The target is a Nudix hydrolase domain-containing protein from Vibrionaceae.

Target sequence: MVDKVCPLLLRKQNREILLFKHPLAGVQLVKGTVEPFDCDFFSAAKRELAEESGIELVNHTTYLGAWESGFQEQRWHFVLCECEALPEHWVFHTQDDGGHDFEFFWHEVAKDISSNAHPVFQRALEQVREFIRIGACDVKSYEALFTA

Starting minibinder: MRRFVTLFDIARAFRENRPRLSPAQRERFLRLAARLAARQGLSIRSEEDISEFYRYFLSPAGIDEGIRRFRRRR

Computed backbone of the complex, before any changes:
């Protein structure tokens, strides 16, 4: 079992998710291997996000859950990362594999990925929808915890 | 106000607020934590369970032990 972390960015009341286009492999979510030096999933998520997207300021992190991806025996850990307003689109040049330009864009969560993408990323998007559905159902219950 | 509610957030909030919670508030925490845990095949049955849950879900090594400790019994 290989553990991967997926730093997720959502905006517009969870209607849009940050994705990127790899020039060779197509549309993906940010994802990376949890390393032995990572103190926890939050640290791993912030590190991977910075390394792959250039985002360095994360205001808050929330662990959403683990998911058995069915791909290469990988277990993905979804970490919601809340950031200040980000551009509608940008390109980040990675240093790995001879350098690639990752093109970042916002995707409607409810829409399937209809372009070139490994099937695991469509299944991951479906899992993100489930996390959102579950979380939204409990917002009022959470608020009630603090009622005197 | 938070728009996303997870078992991890409930556990964190419980630990941060415990000295100031009334008995009624502590019961609400337990009920919500138990409900969220059950959705994931886990069992939270006490305030101690809530406090301990947080420690297990920070790393890969912890999460496997946490699943074994908190798995719902048949």
């Amino acid at each position: 079992m290989v553990d991967k972390v997926c730093p997720l960015l959502l905006r517009k009341q969870n209607r849009e998710i940050l994705l990127f286009k790899h020039p060779l492999a197509g549309v993906q979510l940010v994802k990376g291997t949890v390393e032995p030096f990572d103190c926890d999933f939050f640290s791993a998520a912030k590190r991977e996000l910075a390394e792959e997207s250039g985002i360095e300021l994360v205001n808050h992190t929330t662990y959403l859950g683990a998911w058995e991806s069915g791909f290469q025996e990988q277990r993905w850990h979804f970490v919601l990362c809340e950031c200040e307003a980000l551009p509608e689109h940008w390109v980040f040049h990675t240093q790995d594999d001879g350098g690639h330009d990752f093109e970042f864009f916002w995707h409607e969560v409810a829409k399937d990925i209809s372009s070139n993408a490994h099937p695991v990323f469509q299944r991951a998007l479906e899992q993100v929808r489930e996390f959102i559905r579950i979380g939204a159902c409990d917002v009022k219950s959470y608020e009630a915890l603090f009622t005197a | 106000m938070r728009r996303f509610v997870t078992l991890f957030d409930i556990a964190r909030a419980f630990r941060e607020n415990r000295p100031r919670l009334s008995p009624a508030q502590r019961e609400r925490f337990l009920r919500l934590a138990a409900r969220l845990a059950a959705r994931q095949g886990l069992s939270i049955r006490s305030e101690e369970d809530i406090s301990e849950f947080y420690r297990y879900f920070l790393s890969p090594a912890g999460i496997d032990e946490g699943i074994r400790r908190f798995r719902r019994r048949r």

Every structure and outcome here is computed, so predictions rather than assays decide each verdict.

The first round changes the binder's V to I at position 5 and I to L at position 67. V5, in the opening loop, lies against target D138, V139 and Y142; I67, in helix 4, has no lasting contact. Is the variant predicted to bind worse than the starting design?

No, better, and it becomes the parent sequence. I5 keeps target Y142 and adds packing and a backbone hydrogen bond with C137, while L67 only grazes target R75. The larger I5 may seat the loop better, though neither change is tested alone.

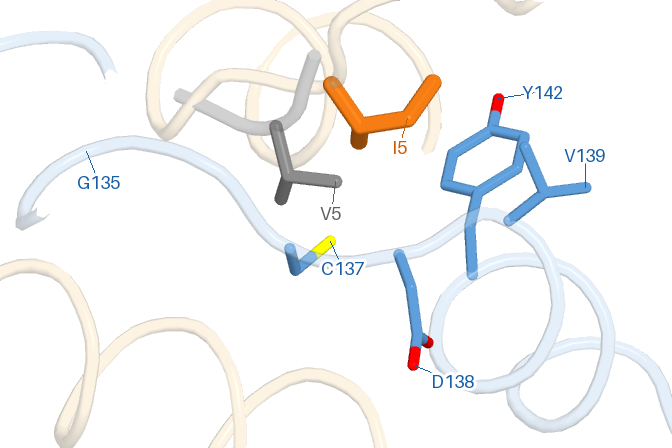
V to I at position 5 near target C137 and Y142, with the old side chain gray, the new one orange and target residues blue. These views use one predicted model apiece and draw its polar contacts as dashes; only those that persist from model to model count as bonds in the text.

Next come F to N at position 4 and P to N at position 60. The loop residue F4 nestles among target N14, L64, L80, I132 and A136, and P60, in helix 4, meets target D3, V34 and F41. Is the predicted effect beneficial, detrimental or neutral?

Strongly detrimental, with no reliable pose. Polar asparagine probably suits these largely greasy patches poorly.

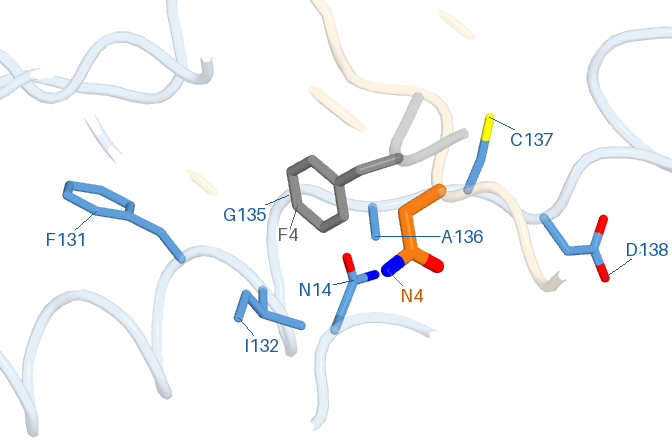
F to N at position 4, overlaid on the earlier pose, near target N14, I132 and A136.

Take I to N at position 5 and S to T at position 59. I5 touches target C137 and Y142, while the loop residue S59 skims target F41. What is the predicted verdict?

Unfavourable, with much weaker modelled binding and no dependable placement. Losing hydrophobic packing at position 5 is a plausible cause.

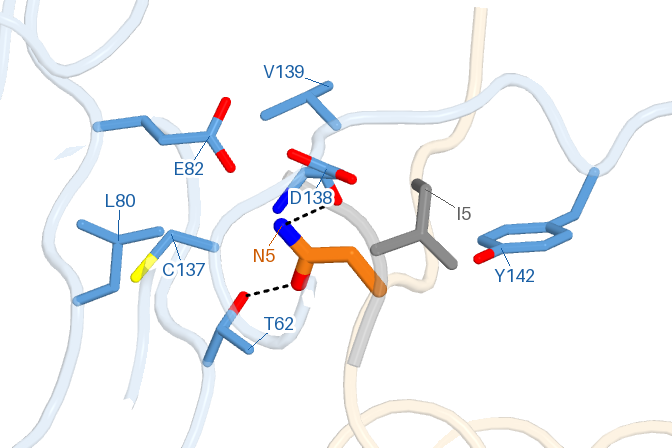
I to N at position 5, near target C137, V139 and Y142.

Now L goes to S at position 58, in helix 3, and S to N at position 59. L58 shares a backbone hydrogen bond with target F41, which S59 brushes. Is modelled binding worse than for the parent sequence?

No, it is far better, and both changes are kept. S58 retains the bond, N59 lightly touches target C39 and F41, and the binder's I5 leaves target C137. The contacts do not explain so large a gain.

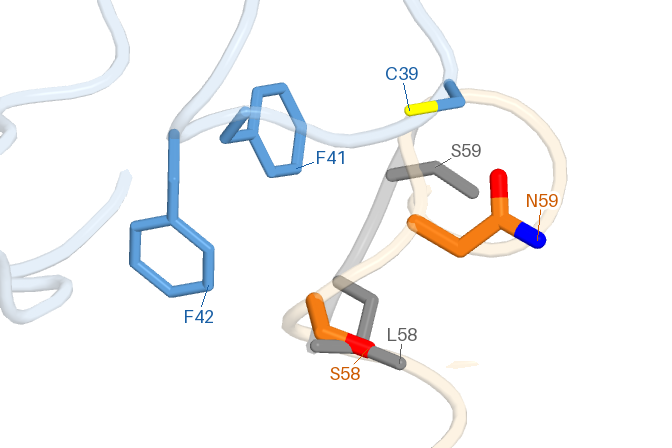
L to S at position 58 and S to N at position 59, beside target C39, F41 and F42.

This round pairs F to L at position 4 with Q to L at position 40. F4 contacts target L10, N14, L64, I132, G135 and A136, and Q40, in helix 2, rests on target I134. Which label fits the prediction: beneficial, detrimental or neutral?

Detrimental, by a wide margin. The binder shifts, L4 sits against target L64, L80 and A136, and L40 scarcely reaches I134. Either change could be behind the displacement.

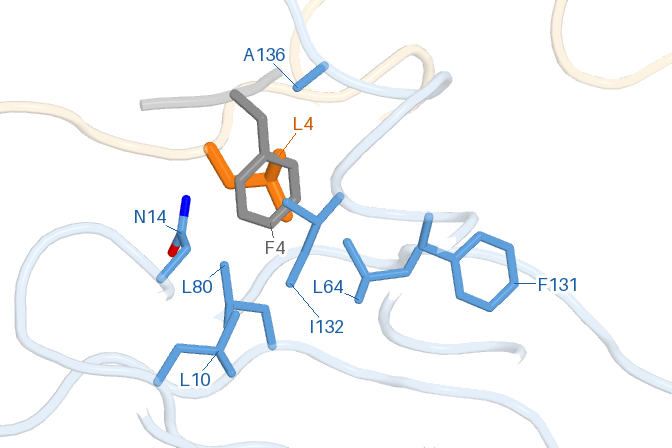
F to L at position 4, among target L64, L80, I132 and A136.

Consider N to W at position 17, in helix 1, and L to F at position 36, in helix 2. N17 grazes target F146, and L36 leans on target I134. What verdict does the prediction give?

Unfavourable: expected binding falls sharply. W17 settles on target F146 and F36 spreads over I134, G135 and D138, but the binder's S58 and R35 lose hydrogen bonds to target F41 and S141. The added bulk may lever other contacts apart.

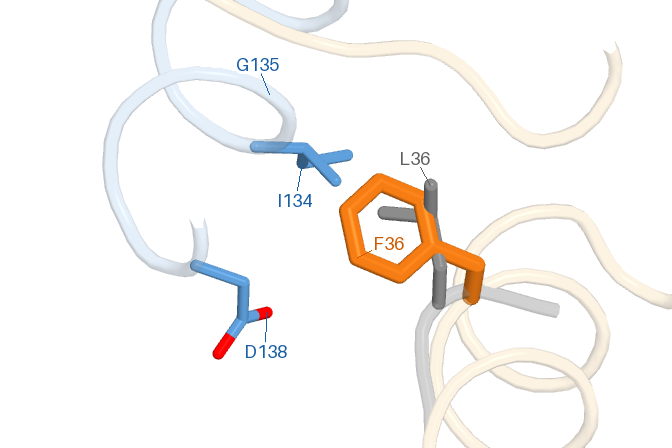
L to F at position 36, near target I134, G135 and D138.

The next changes are F to M at position 8 and S to A at position 58. F8, in helix 1, lies against target F42 and Y63, and S58 bonds to the target F41 backbone. Is the variant predicted to bind worse?

Yes, worse. M8 keeps both partners, and A58 keeps its bond and adds target F42, but the binder's T6 and R12 lose hydrogen bonds to target Y63 and H60. Flexible methionine may brace this region less well than a ring.

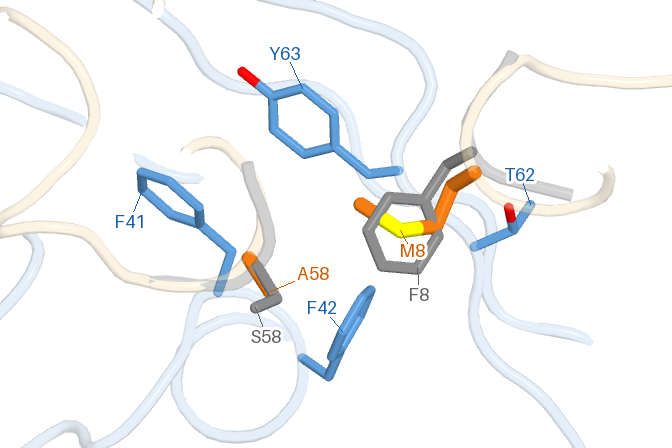
F to M at position 8 and S to A at position 58, near target F41, F42 and Y63.

Try R to M at position 35 and F to H at position 57. R35, in helix 2, forms a salt bridge with target D138 and a hydrogen bond with S141; F57, in helix 3, touches target Y63. Should the modelled effect be called beneficial, detrimental or neutral?

Detrimental. H57 still meets target Y63, but uncharged M35 holds nothing steadily. The lost salt bridge or the more polar ring could account for the decline.

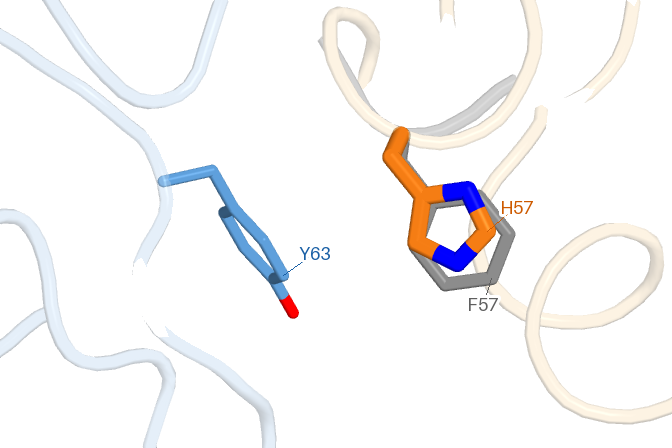
F to H at position 57, beside target Y63.

Here S becomes N at position 58, and I becomes M at position 63. S58 has its backbone bond to target F41, and I63, in helix 4, contacts target F41 and H77. What is the computed verdict?

Unfavourable, with far weaker predicted binding. Neither new residue keeps a stable contact, which suggests this end of the binder loses its seat on target F41.

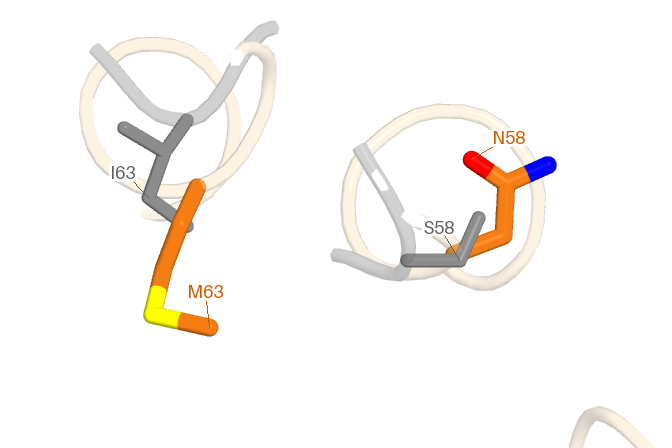
I to M at position 63 and S to N at position 58, with the old binder overlaid on the new pose and no target residue near enough to draw.

Another round makes A to E at position 13 and L to M at position 36. A13, in helix 1, sits against target Y142 and F146, and L36 against target I134. Is predicted binding worse than for the parent sequence?

Yes, much worse. E13 hydrogen-bonds to target Y142 but leaves F146. M36 moves to target D138, and the binder's R39 and Q40 also let go of I134. One new polar bond apparently cannot repay the lost packing.

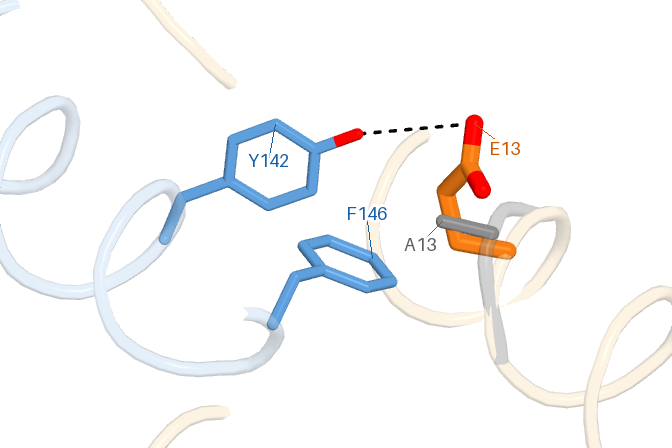
A to E at position 13, beside target Y142 and F146.

Suppose I changes to T at position 5 and L to P at position 36. I5 now bonds to the target G135 backbone and touches D138 and Y142, while L36 covers target I134. Is the expected effect beneficial, detrimental or neutral?

Heavily detrimental, and no trustworthy pose emerges. Threonine offers less hydrophobic surface, and proline probably disrupts helix 2.

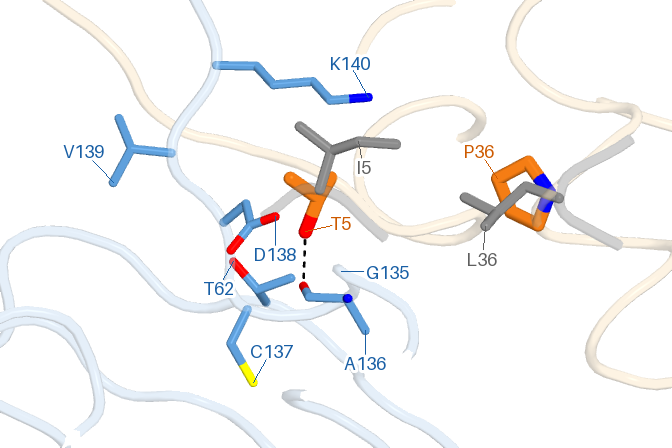
I to T at position 5 and L to P at position 36, near target G135, C137 and D138.

Next are N to A at position 59 and P to R at position 60. N59 skims target C39 and F41, and P60 rests on target V34, D40 and F41. How does the prediction judge them?

Unfavourably, with a large drop. A59 has no lasting contact. R60 keeps target V34 and F41 and bonds to the backbone of E35 and D38, yet the binder's S58 loses its bond to F41. Proline's rigidity may be what holds this turn in place.

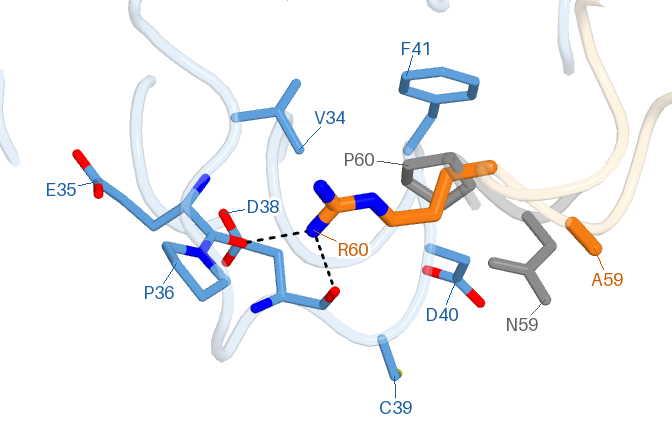
P to R at position 60 and N to A at position 59, near target V34, E35, D38 and F41.

Now take A to T at position 13 and L to F at position 67. A13 touches target Y142 and F146, and L67 lies along target R75. Is this variant expected to bind worse?

Yes, worse. T13 keeps only target F146, and F67 trades target R75 for A66. Both larger side chains lose an original partner, so either may be a poorer fit.

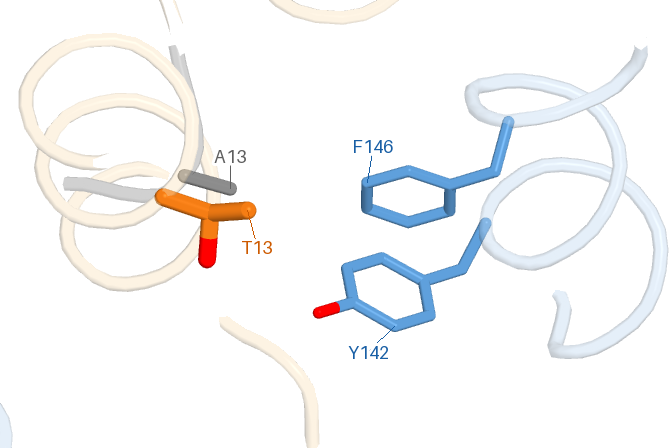
A to T at position 13, beside target Y142 and F146.

This round brings R to Q at position 12 and N to P at position 59. R12, in helix 1, hydrogen-bonds to target H60 and the T61 backbone; N59 brushes target C39 and F41. Which label is predicted: beneficial, detrimental or neutral?

Severely detrimental, leaving the binder's placement uncertain. Glutamine may be too short for arginine's bonds, and a proline next to the binder's P60 could distort the turn.

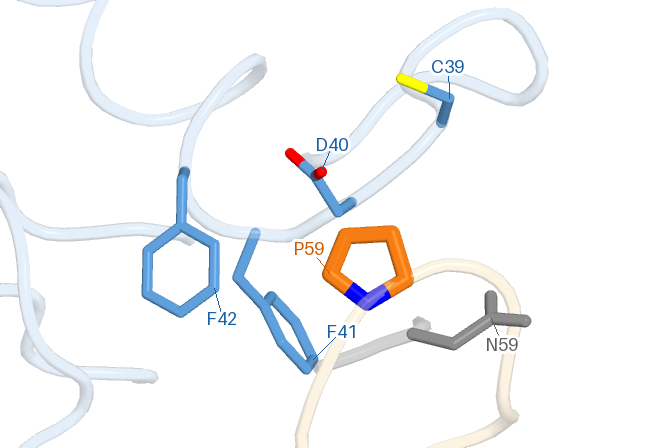
N to P at position 59, overlaid on the earlier pose, near target C39, D40 and F41.

Consider I to Y at position 10 and Q to E at position 40. I10, in helix 1, contacts target Y142, and Q40 contacts target I134. What is the modelled verdict?

Unfavourable, with much weaker predicted binding and no convincing pose. Tyrosine may crowd the target's helix, while glutamate would put a charge against a hydrophobic residue.

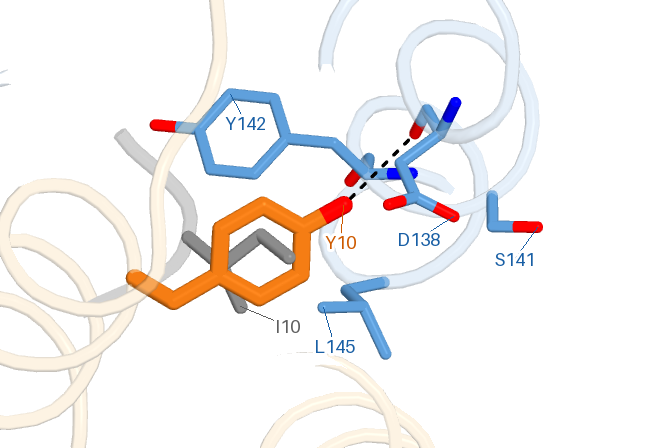
I to Y at position 10, near target S141, Y142 and L145.

F to L at position 4 returns, now with Y to A at position 56. F4 sits among target L10, N14, L64, I132, G135 and A136; Y56, in helix 3, has no regular target contact. Is predicted binding worse than for the parent sequence?

No, it is better, and this becomes the parent sequence. L4 touches target L80 and A136, and A56 stays clear of the target. The binder's I5 regains its backbone bond with target C137, and I10 reaches target L145. The smaller leucine may let the loop resettle, though credit cannot be divided. Its earlier failure therefore seems to depend on the accompanying change.

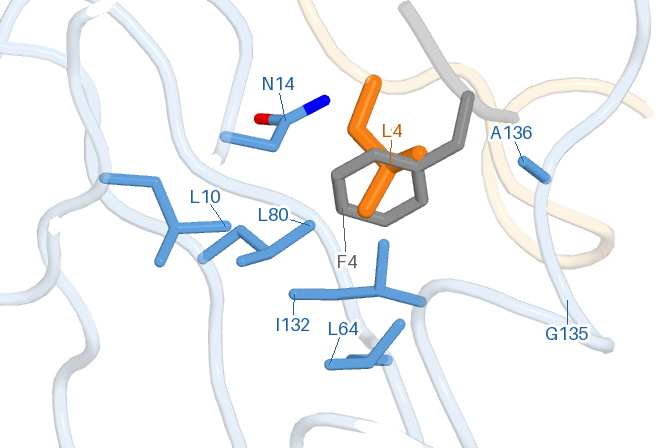
F to L at position 4, among target L64, L80, I132 and A136.

Try F to R at position 8 and F to Y at position 29. F8 lies against target F42 and Y63, and F29, in helix 2, against target L145 and F146. Is the computed effect beneficial, detrimental or neutral?

Strongly detrimental, with no credible pose. Burying a charge or a hydroxyl in these nonpolar contacts is probably costly.

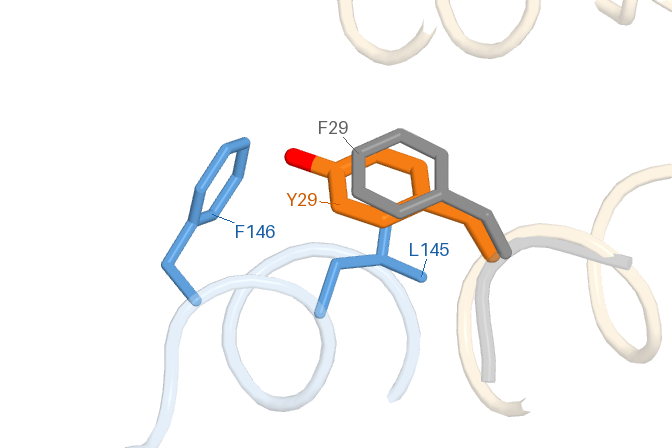
F to Y at position 29, overlaid on the earlier pose, beside target L145 and F146.

Then come F to L at position 8 and R to K at position 12. F8 meets target F42 and Y63, and R12 bonds to target H60 and T61. What is the predicted verdict?

Unfavourable, by a long way. L8 keeps both partners, but K12 holds nothing steadily, and the binder's T6 and D9 lose hydrogen bonds to target T62. Charge alone seems unable to replace arginine's forked bonding group, though losing the ring at position 8 may also matter.

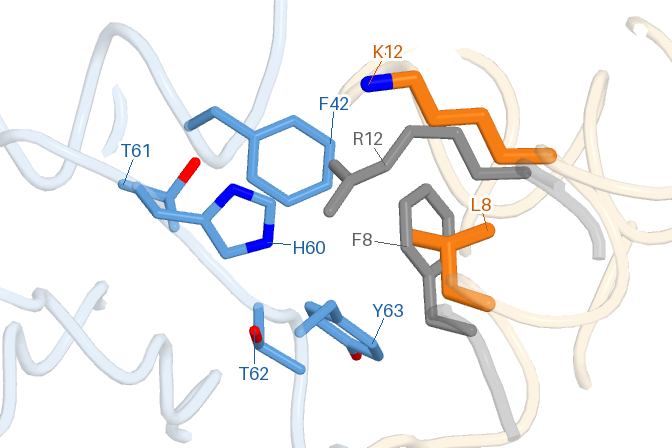
F to L at position 8 and R to K at position 12, near target F42, H60, T61 and Y63.

Take L to D at position 4 and Q to M at position 25. L4 touches target L80 and A136, while Q25, in helix 2, hydrogen-bonds to the backbone of target F146 and T147. Is the variant predicted to bind worse?

Yes, far worse, with no reliable placement. Aspartate is probably unwelcome in the greasy pocket, and methionine cannot reproduce the amide's bonds.

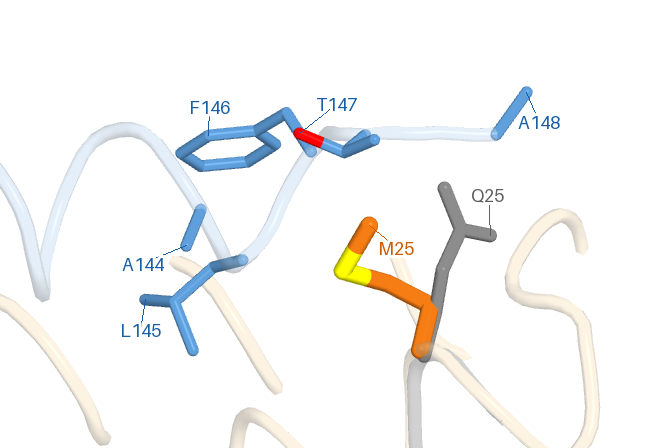
Q to M at position 25, overlaid on the earlier pose, near target F146 and T147.

The best design carries L4, I5, A56, S58, N59 and L67. Its modelled interface is confident, and it is predicted to bind far better than the start.

Final sequence: MRRLITLFDIARAFRENRPRLSPAQRERFLRLAARLAARQGLSIRSEEDISEFYRAFSNPAGIDEGLRRFRRRR

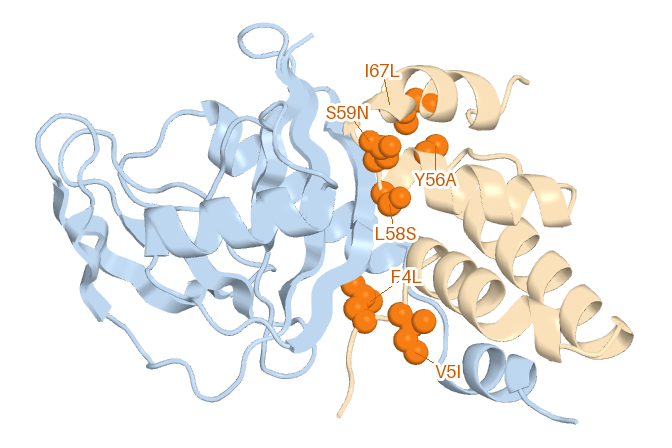
The final complex, with the target pale blue, the binder pale orange and side chains that differ from the start as orange spheres.

The predictions favor hydrophobic side chains at binder positions 4 and 5, with leucine against target L80 and A136 and isoleucine against C137 and Y142. They favor phenylalanine at position 8 on target F42 and Y63 and at position 29 on L145 and F146, with a small A13 and moderately sized I10 and L36. The binder's S58, P60 and I63 gather around target F41.

Around this packing, the best model uses polar bonds: binder T6, D9 and R12 to the target strand from H60 to Y63, binder Q25 and R28 to the backbone near the target's end, and binder D64 to target R75.

The predictions disfavor polar or charged residues on the greasy patches, extra bulk at positions 10, 13 and 36, new prolines, and replacements that break the bonds from R12 or S58. Since every round pairs two changes, these preferences for individual positions remain inferences.